# A nanobody on the surface of a bacterial VOC domain

The surface this nanobody covers, on a bacterial VOC domain-containing protein, is mostly loops, with some strand and helix alongside. It offers exposed backbone, polar side chains and a small hydrophobic patch.

Target sequence: MKFNHQALLVNDLNLSGDFYRDILGLEEIEVGAGQNPPKRWFKNNQGIEMHLIFTKQKLSVLPKGIHMAFTAKNFDEFINHLKNKNIKFSNWKGDEYKIQIRNDGYKQIFFQDPQGYWIEVRQY

Starting nanobody: EVQLVESGGGLVQAGESLRLSCAASGSISSSSSAGWYRQPPGKQREGVAAITSDGNTFYAESVKGRFAISKANAKNTVYLQMNSLRPEDTAVYYCKVTDGFHTYWGQGTQVTVSS

This is the structural model for those sequences.
Amino acid sequence: MKFNHQALLVNDLNLSGDFYRDILGLEEIEVGAGQNPPKRWFKNNQGIEMHLIFTKQKLSVLPKGIHMAFTAKNFDEFINHLKNKNIKFSNWKGDEYKIQIRNDGYKQIFFQDPQGYWIEVRQY
Amino acid sequence: EVQLVESGGGLVQAGESLRLSCAASGSISSSSSAGWYRQPPGKQREGVAAITSDGNTFYAESVKGRFAISKANAKNTVYLQMNSLRPEDTAVYYCKVTDGFHTYWGQGTQVTVSS
């Protein structure tokens, strides 16, 4: 089985879609499905897709253990990008602007998207 | 059961400021997230600002640099500071709070900005 795409329900496509495009740097693509409900689709540089789907439904905040993880091409440049955009990130514990160092020495950080979904960005 | 009540709306001139408040009737956790939405006359409701439980804030492009969302957990209150108001900011403003698995919406407060 190959991983195909992630779908997310969101209460606002502008706030959430602009985050995945501008903060995470995903490429916005044409939606290959019906626009009812409204949608915004993105892909990474490997062609893996992320689908944002508008809903008026009340959505819960998920715990941090339910998150998506991304590898940054250049982790330090990504950290500077977040700082320039005033995006706070943390280690797993939640310490603001601290980078989690794994036992294998690789770096990772955590933050939320506009809907409150947890994002991990890591070095490898 | 949490009830949200917005206040601080009104009629102002372009360039002036307003501060909206959204008071929760019950206790909300420090891990809650909040947002402000607006519905301009004859248009669909749109997202304006969000503050997530990790303390990040997000803004619609049309309000970046002019609006600021904040949350005072000890007061169970969410705020929207609106500076440099424009006629196109005229709308009913709604707050949303998500606390654990529950999401609440307020009934709205009118903001009218005259030129």
């Amino acid at each position: 089985m190959k991983f195909n795409h992630q779908a997310l329900l969101v209460n606002d496509l502008n706030l959430s879609g602009d985050f995945y495009r501008d903060i995470l740097g995903l490429e916005e693509i044409e939606v290959g499905a019906g626009q009812n409900p409204p949608k915004r689709w993105f892909k990474n540089n490997q062609g893996i897709e992320m689908h944002l789907i508008f809903t008026k439904q009340k959505l819960s905040v998920l715990p941090k253990g339910i998150h998506m993880a991304f590898t940054a091409k250049n982790f330090d440049e990504f950290i500077n990008h977040l700082k320039n955009k005033n995006i706070k990130f943390s280690n797993w514990k939640g310490d603001e602007y601290k980078i989690q160092i794994r036992n294998d020495g690789y770096k990772q950080i955590f933050f939320q998207d506009p809907q409150g979904y947890w994002i991990e960005v890591r070095q490898y | 059961e949490v009830q949200l009540v917005e206040s601080g709306g009104g009629l102002v001139q372009a360039g002036e400021s307003l501060r909206l408040s959204c008071a929760a009737s019950g206790s909300i956790s420090s891990s809650s997230s909040a947002g402000w939405y607006r519905q301009p006359p004859g248009k669909q409701r749109e997202g304006v600002a969000a503050i997530t439980s990790d303390g990040n804030t997000f803004y619609a492009e049309s309000v970046k640099g002019r609006f600021a969302i904040s949350k005072a957990n000890a007061k169970n209150t969410v705020y929207l500071q609106m500076n440099s108001l424009r006629p196109e900011d005229t709308a009913v403003y709604y707050c949303k709070v998500t606390d654990g698995f529950h999401t609440y919406w307020g009934q709205g407060t009118q903001v009218t900005v005259s030129s």

Residues are numbered sequentially along each chain, without an antibody scheme. The nanobody's second binding loop, CDR2, lies across target F19, I87, K88, Q112 to P114 and W118. CDR3 meets target N11 and the loop from K58 to V61, while the backbone of framework G47 hydrogen-bonds to target D12.

Nothing here has been assayed: the structures and all effects on binding are a model's predictions. Each design mutates the baseline, the best sequence so far, and is compared with it.

## The CDR3 and CDR2 loops

What does F101→M in CDR3 do?

Prediction: Computed binding goes down. F101 rests against target S60 and hydrogen-bonds to it through the backbone. The mutant has no reliable pose, but since methionine could make the same backbone bond, the ring's shape may be what matters.

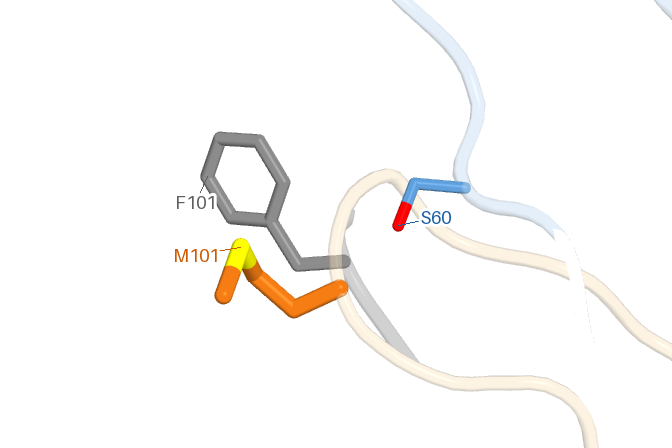
F101→M beside target S60, overlaid on the baseline pose, with the old side chain gray, the new one orange and the target blue. These views use one predicted model apiece and draw its polar contacts as dashes; the text counts only contacts that most of the models share.

What about D54→E together with F58→G, both in CDR2?

Prediction: The pair is expected to destabilize the complex greatly. D54 hydrogen-bonds to target Q112 and touches W118, while F58 covers target F19, I87, D113 and P114. Glutamate lengthens one side chain and glycine removes the other. The design cannot be placed confidently, and either mutation could be responsible.

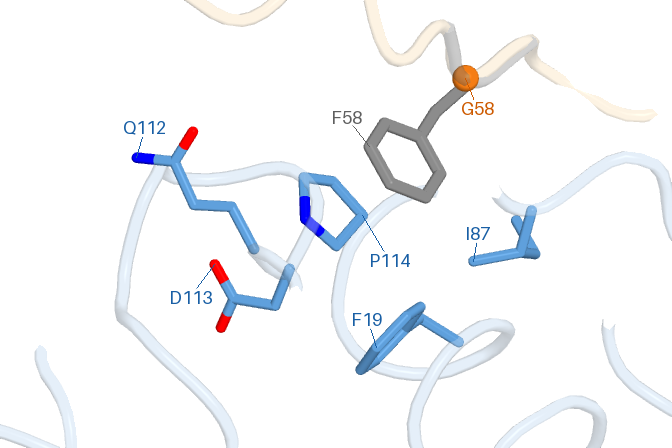
F58→G on the baseline pose, near target F19, I87 and P114.

How does T52→R in CDR2 fare?

Prediction: Computed binding falls sharply. The compact threonine sits against target Q112 and P114. A long, charged arginine may not fit there, though no dependable pose emerges to confirm this.

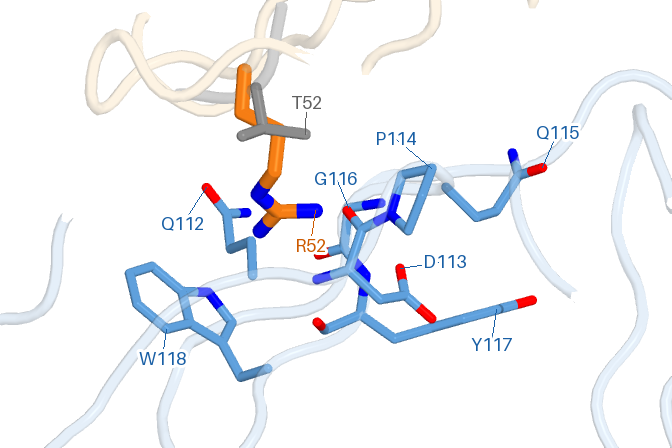
T52→R on the baseline pose, beside target Q112 to W118.

What follows from K96→N in CDR3?

Prediction: The modelled complex is much less stable. K96 hydrogen-bonds to target N11. Asparagine is shorter and uncharged, but the mutant's position is uncertain, so the loss cannot be pinned on that bond.

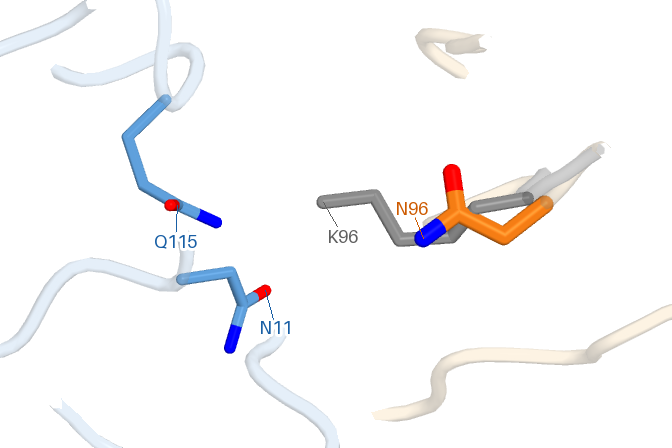
K96→N on the baseline pose, with target N11 and Q115.

And F58→K in CDR2?

Prediction: Computed binding drops steeply, leaving no clear binding mode. The ring's neighbours include target F19, I87 and P114, a nonpolar setting that probably suits a charged amine poorly.

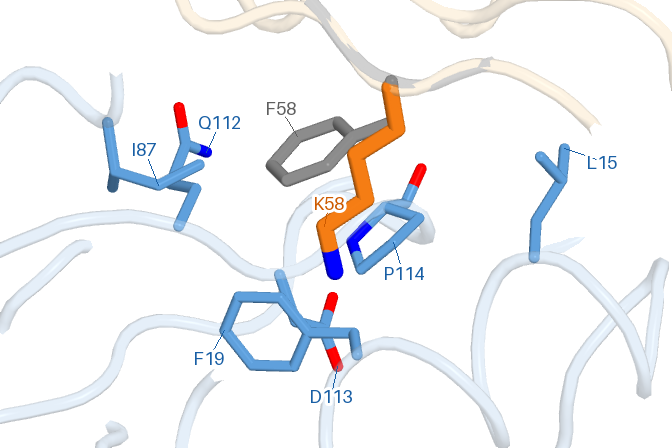
F58→K on the baseline pose, facing target L15, F19, I87 and P114.

What happens with T52→H in CDR2 plus G100→L in CDR3?

Prediction: Together they strongly destabilize the modelled complex, and their contacts are unresolved. Histidine adds bulk where threonine meets target Q112 and P114. G100 makes a backbone-to-backbone hydrogen bond with target V61, perhaps using a conformation that leucine adopts less easily. The two effects cannot be separated.

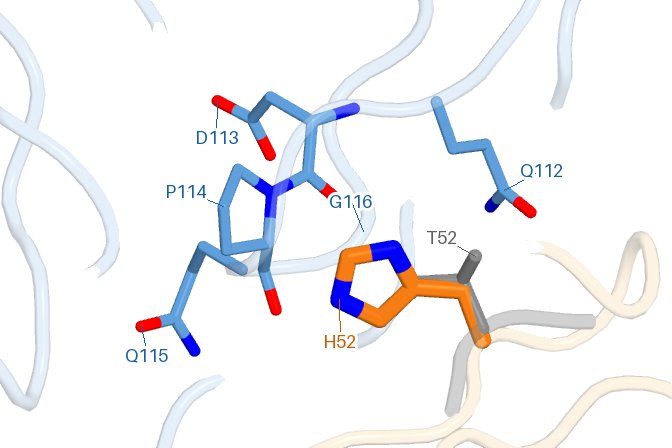
T52→H on the baseline pose, along target Q112 to G116.

What is the effect of N56→F in CDR2?

Prediction: Computed binding goes far down. N56 lies against target I87 and K88 and hydrogen-bonds to the K88 backbone. A phenyl ring cannot form such a bond, which may be why the design finds no convincing pose.

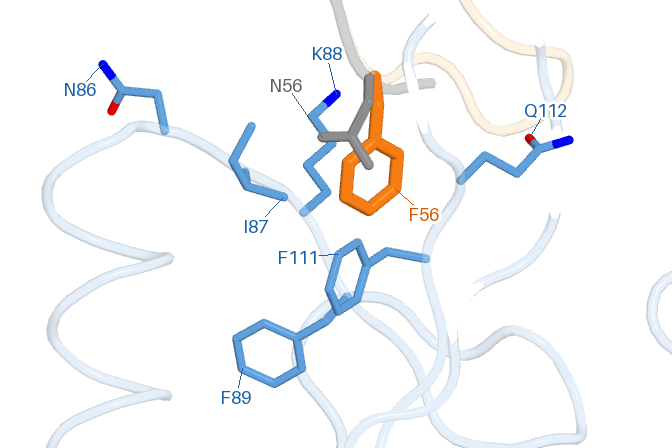
N56→F on the baseline pose, near target I87, K88 and F89.

How do T52→L in CDR2 and T98→Y in CDR3 combine?

Prediction: They are expected to destabilize the complex severely. T52 contacts target Q112 and P114, and T98 contacts target S60 and V61. Both replacements are larger, so crowding is plausible at either site, but there is no trustworthy pose to check.

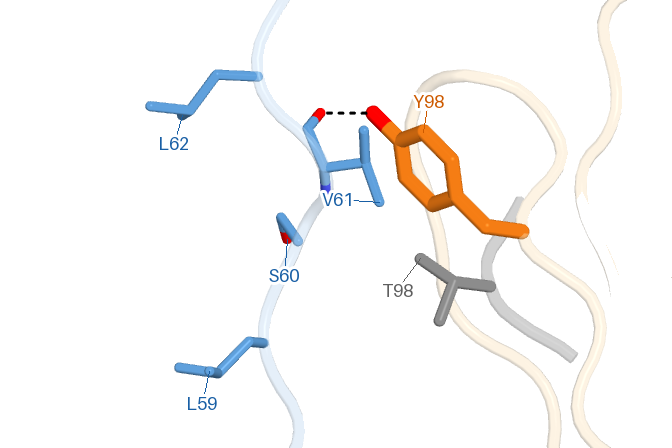
T98→Y beside target L59, S60, V61 and L62.

Does H102→Y in CDR3 change anything?

Prediction: Computed binding is much lower, and the nanobody's placement becomes uncertain. H102 has no steady contact with the target, so the contacts do not explain this result.

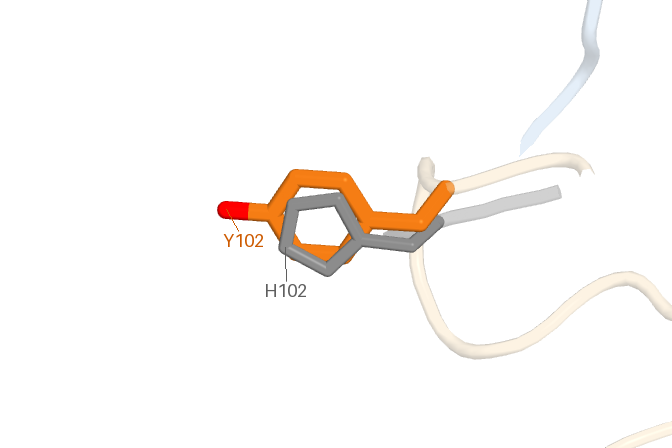
H102→Y on the baseline pose, with no target residue close enough to draw.

## The surface under CDR2

What does F58→L do in CDR2?

Prediction: It greatly destabilizes the modelled complex, which has no settled pose. Leucine is hydrophobic too, so the patch around target F19, I87 and P114 seems to need the size or flat face of phenylalanine.

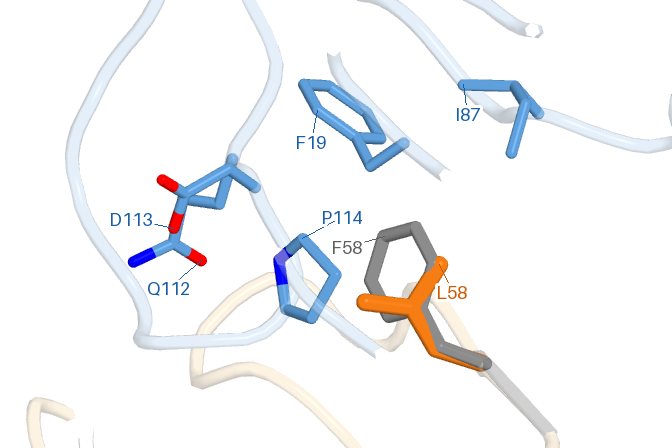
F58→L on the baseline pose, with target F19, I87, D113 and P114.

What about T52→L with D54→L, both in CDR2?

Prediction: Computed binding goes up, and this design becomes the baseline. L52 keeps threonine's contacts with target Q112 and P114. Position 54 gives up its hydrogen bonds to target Q112 and its packing there and on W118, settling instead against target K88, F89, S90 and F111. Elsewhere, packing is lost between binder F58 and target D113, binder F101 and target S60, and binder T103 and target K58.

Burying leucine is generally less costly than stripping water from aspartate, which may outweigh those losses, although neither mutation is tested alone. The result also casts suspicion on T98→Y in the earlier design containing L52.

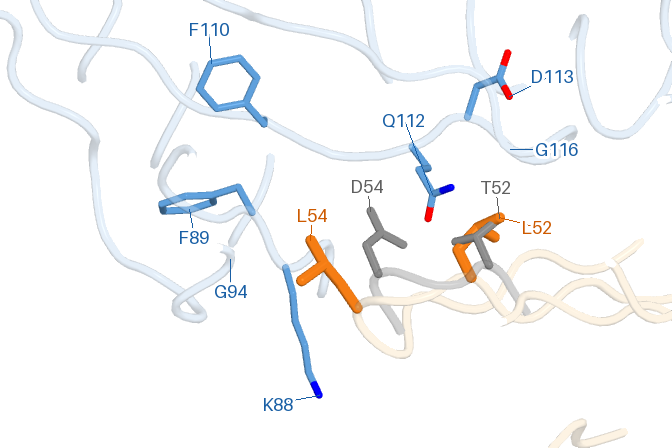
T52→L and D54→L among target K88, F89, F110 and Q112.

From this baseline, what comes of L54→D plus F58→H in CDR2?

Prediction: Computed binding falls a long way, with no reliable pose. Aspartate restores a charge where leucine meets target K88, F89, S90 and F111, and histidine offers a smaller, more polar ring to target F19, I87 and P114. Either or both could account for the fall.

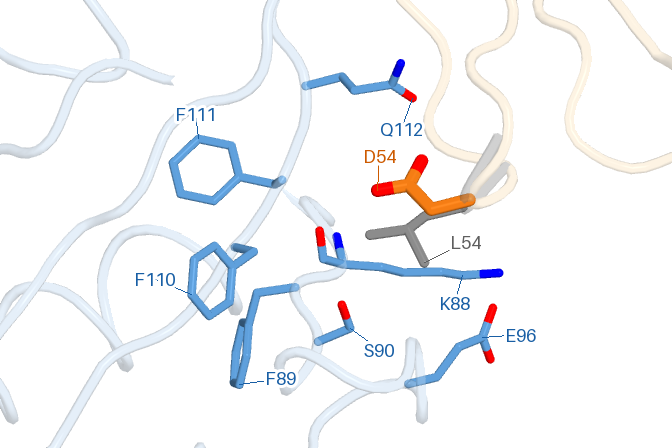
L54→D on the baseline pose, near target K88, F89, S90 and F111.

## Polar positions in CDR3 and CDR2

How does H102→K in CDR3 fare?

Prediction: Computed binding is about unchanged, so the baseline keeps H102. Lysine just grazes target V61, where histidine has no steady partner. The hydrogen bonds from binder K96 to target N11 and from the binder F101 backbone to target S60 disappear, suggesting that neither is essential in this baseline.

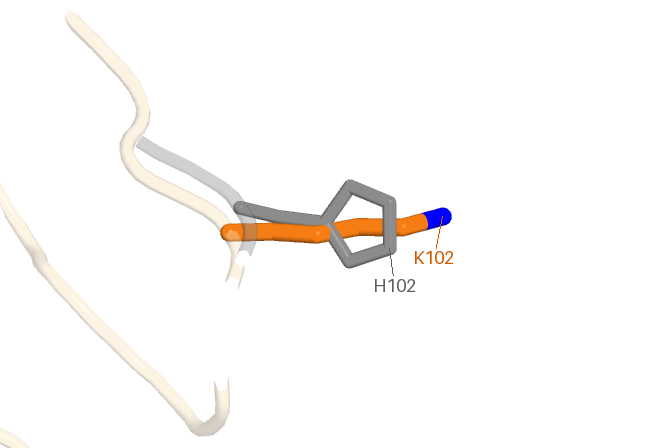
H102→K, with no target residue near enough to be shown.

And N56→L in CDR2?

Prediction: This mutation is expected to destabilize the complex greatly. Leucine is close to asparagine in size, but its side chain cannot hydrogen-bond to the target K88 backbone. Its contacts cannot be assigned, yet the parallel with N56→F points to a need for the polar amide.

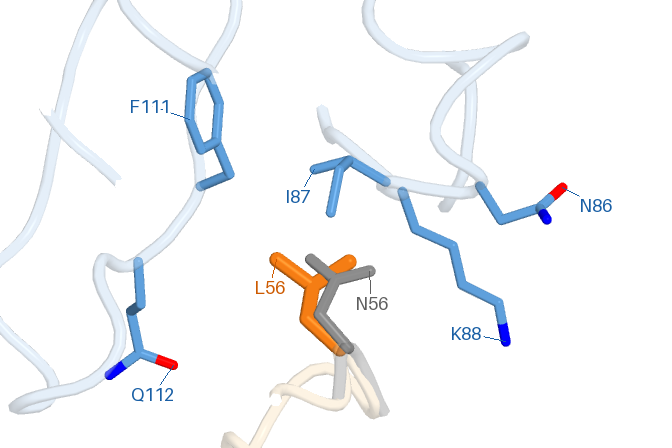
N56→L on the baseline pose, beside target N86, I87 and K88.

What does T103→Q in CDR3 do?

Prediction: It stabilizes the modelled complex and joins L52 and L54 in the baseline. Glutamine keeps the hydrogen bond to the target L59 backbone, adds one to target N11 and leans on target K58. Its longer reach appears to bridge two target loops, outweighing the loss of the binder F101 backbone bond to target S60.

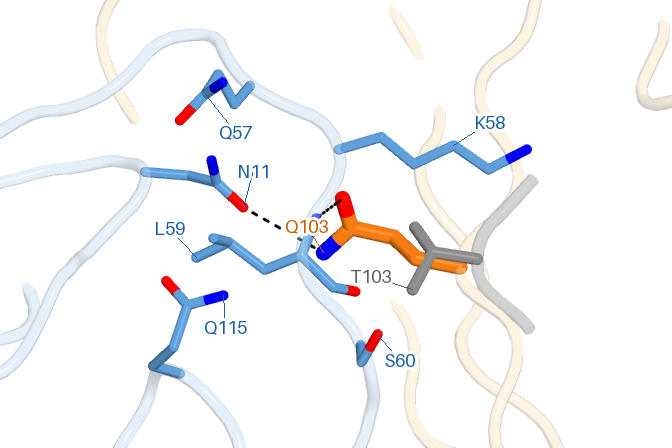
T103→Q with target N11, K58, L59 and S60.

## Along CDR2

What is the effect of S53→G?

Prediction: Computed binding goes down. S53 hydrogen-bonds to target Q112 through both backbone and side chain, whereas glycine scarcely reaches it. Binder L52 also loses target P114, and binder L54 loses target F111, so serine may hold its neighbours in place.

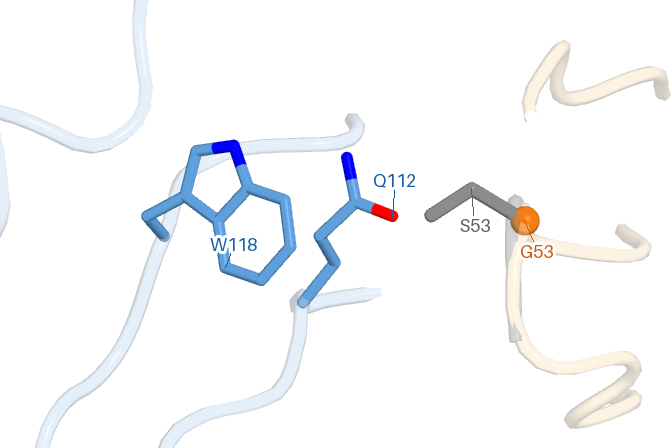
S53→G beside target Q112 and W118.

How does F58→L fare with L52, L54 and Q103 present?

Prediction: Computed binding again drops sharply. F58 still covers target F19, I87 and P114 in the baseline, and the leucine version cannot be positioned with confidence. The gains elsewhere apparently do not make up for the ring.

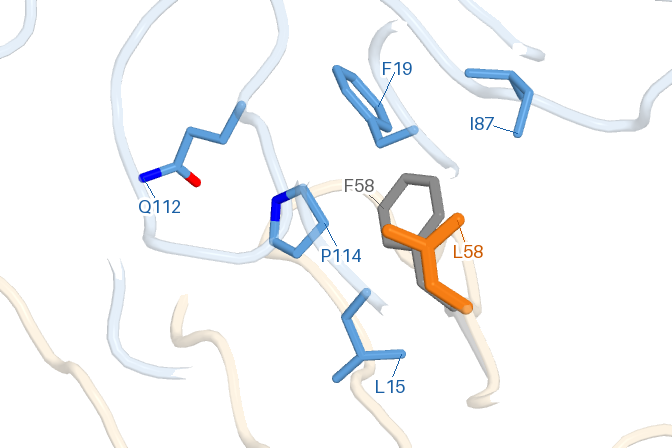
F58→L with target L15, F19, I87, Q112 and P114.

## The whole interface

The best design carries T52→L, D54→L and T103→Q. Its computed binding is far better than the starting nanobody's, and its interface is predicted with moderate confidence.

Final nanobody: EVQLVESGGGLVQAGESLRLSCAASGSISSSSSAGWYRQPPGKQREGVAAILSLGNTFYAESVKGRFAISKANAKNTVYLQMNSLRPEDTAVYYCKVTDGFHQYWGQGTQVTVSS

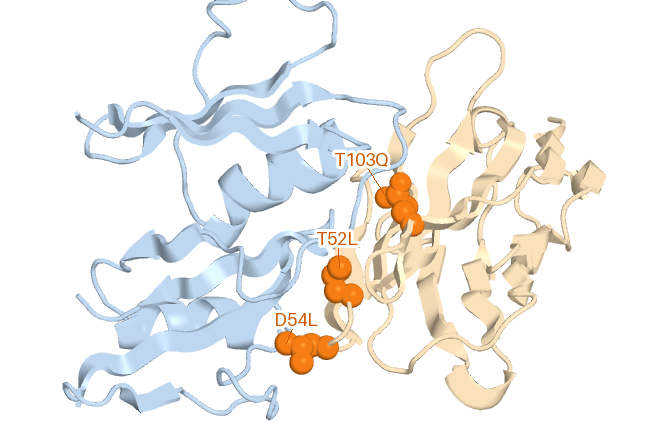
The final complex, with the target pale blue, the nanobody pale orange and the side chains of T52→L, D54→L and T103→Q as orange spheres.

The predictions favor a CDR2 that combines nonpolar packing with well-placed hydrogen bonds. Keep phenylalanine at binder position 58 over target F19, I87 and P114, asparagine at 56 for the target K88 backbone, and serine at 53 for target Q112. Leucines at 52 and 54 are favored as a pair, the first against target Q112 and P114, the second against target K88 to S90 and F111.

In CDR3, they favor glutamine at 103, linking target N11 to the L59 backbone. Around it in the final model, binder T98 touches target V61, framework Y37 and W105 rest on target N11, and framework G47 retains its bond to target D12.

Avoid lysine or leucine at binder position 58, nonpolar side chains at 56, arginine at 52 and glycine at 53. Be cautious, too, with binder K96, F101 and H102: none has a steady target contact in the final model, yet K96→N, F101→M and H102→Y each lower the starting design's computed binding.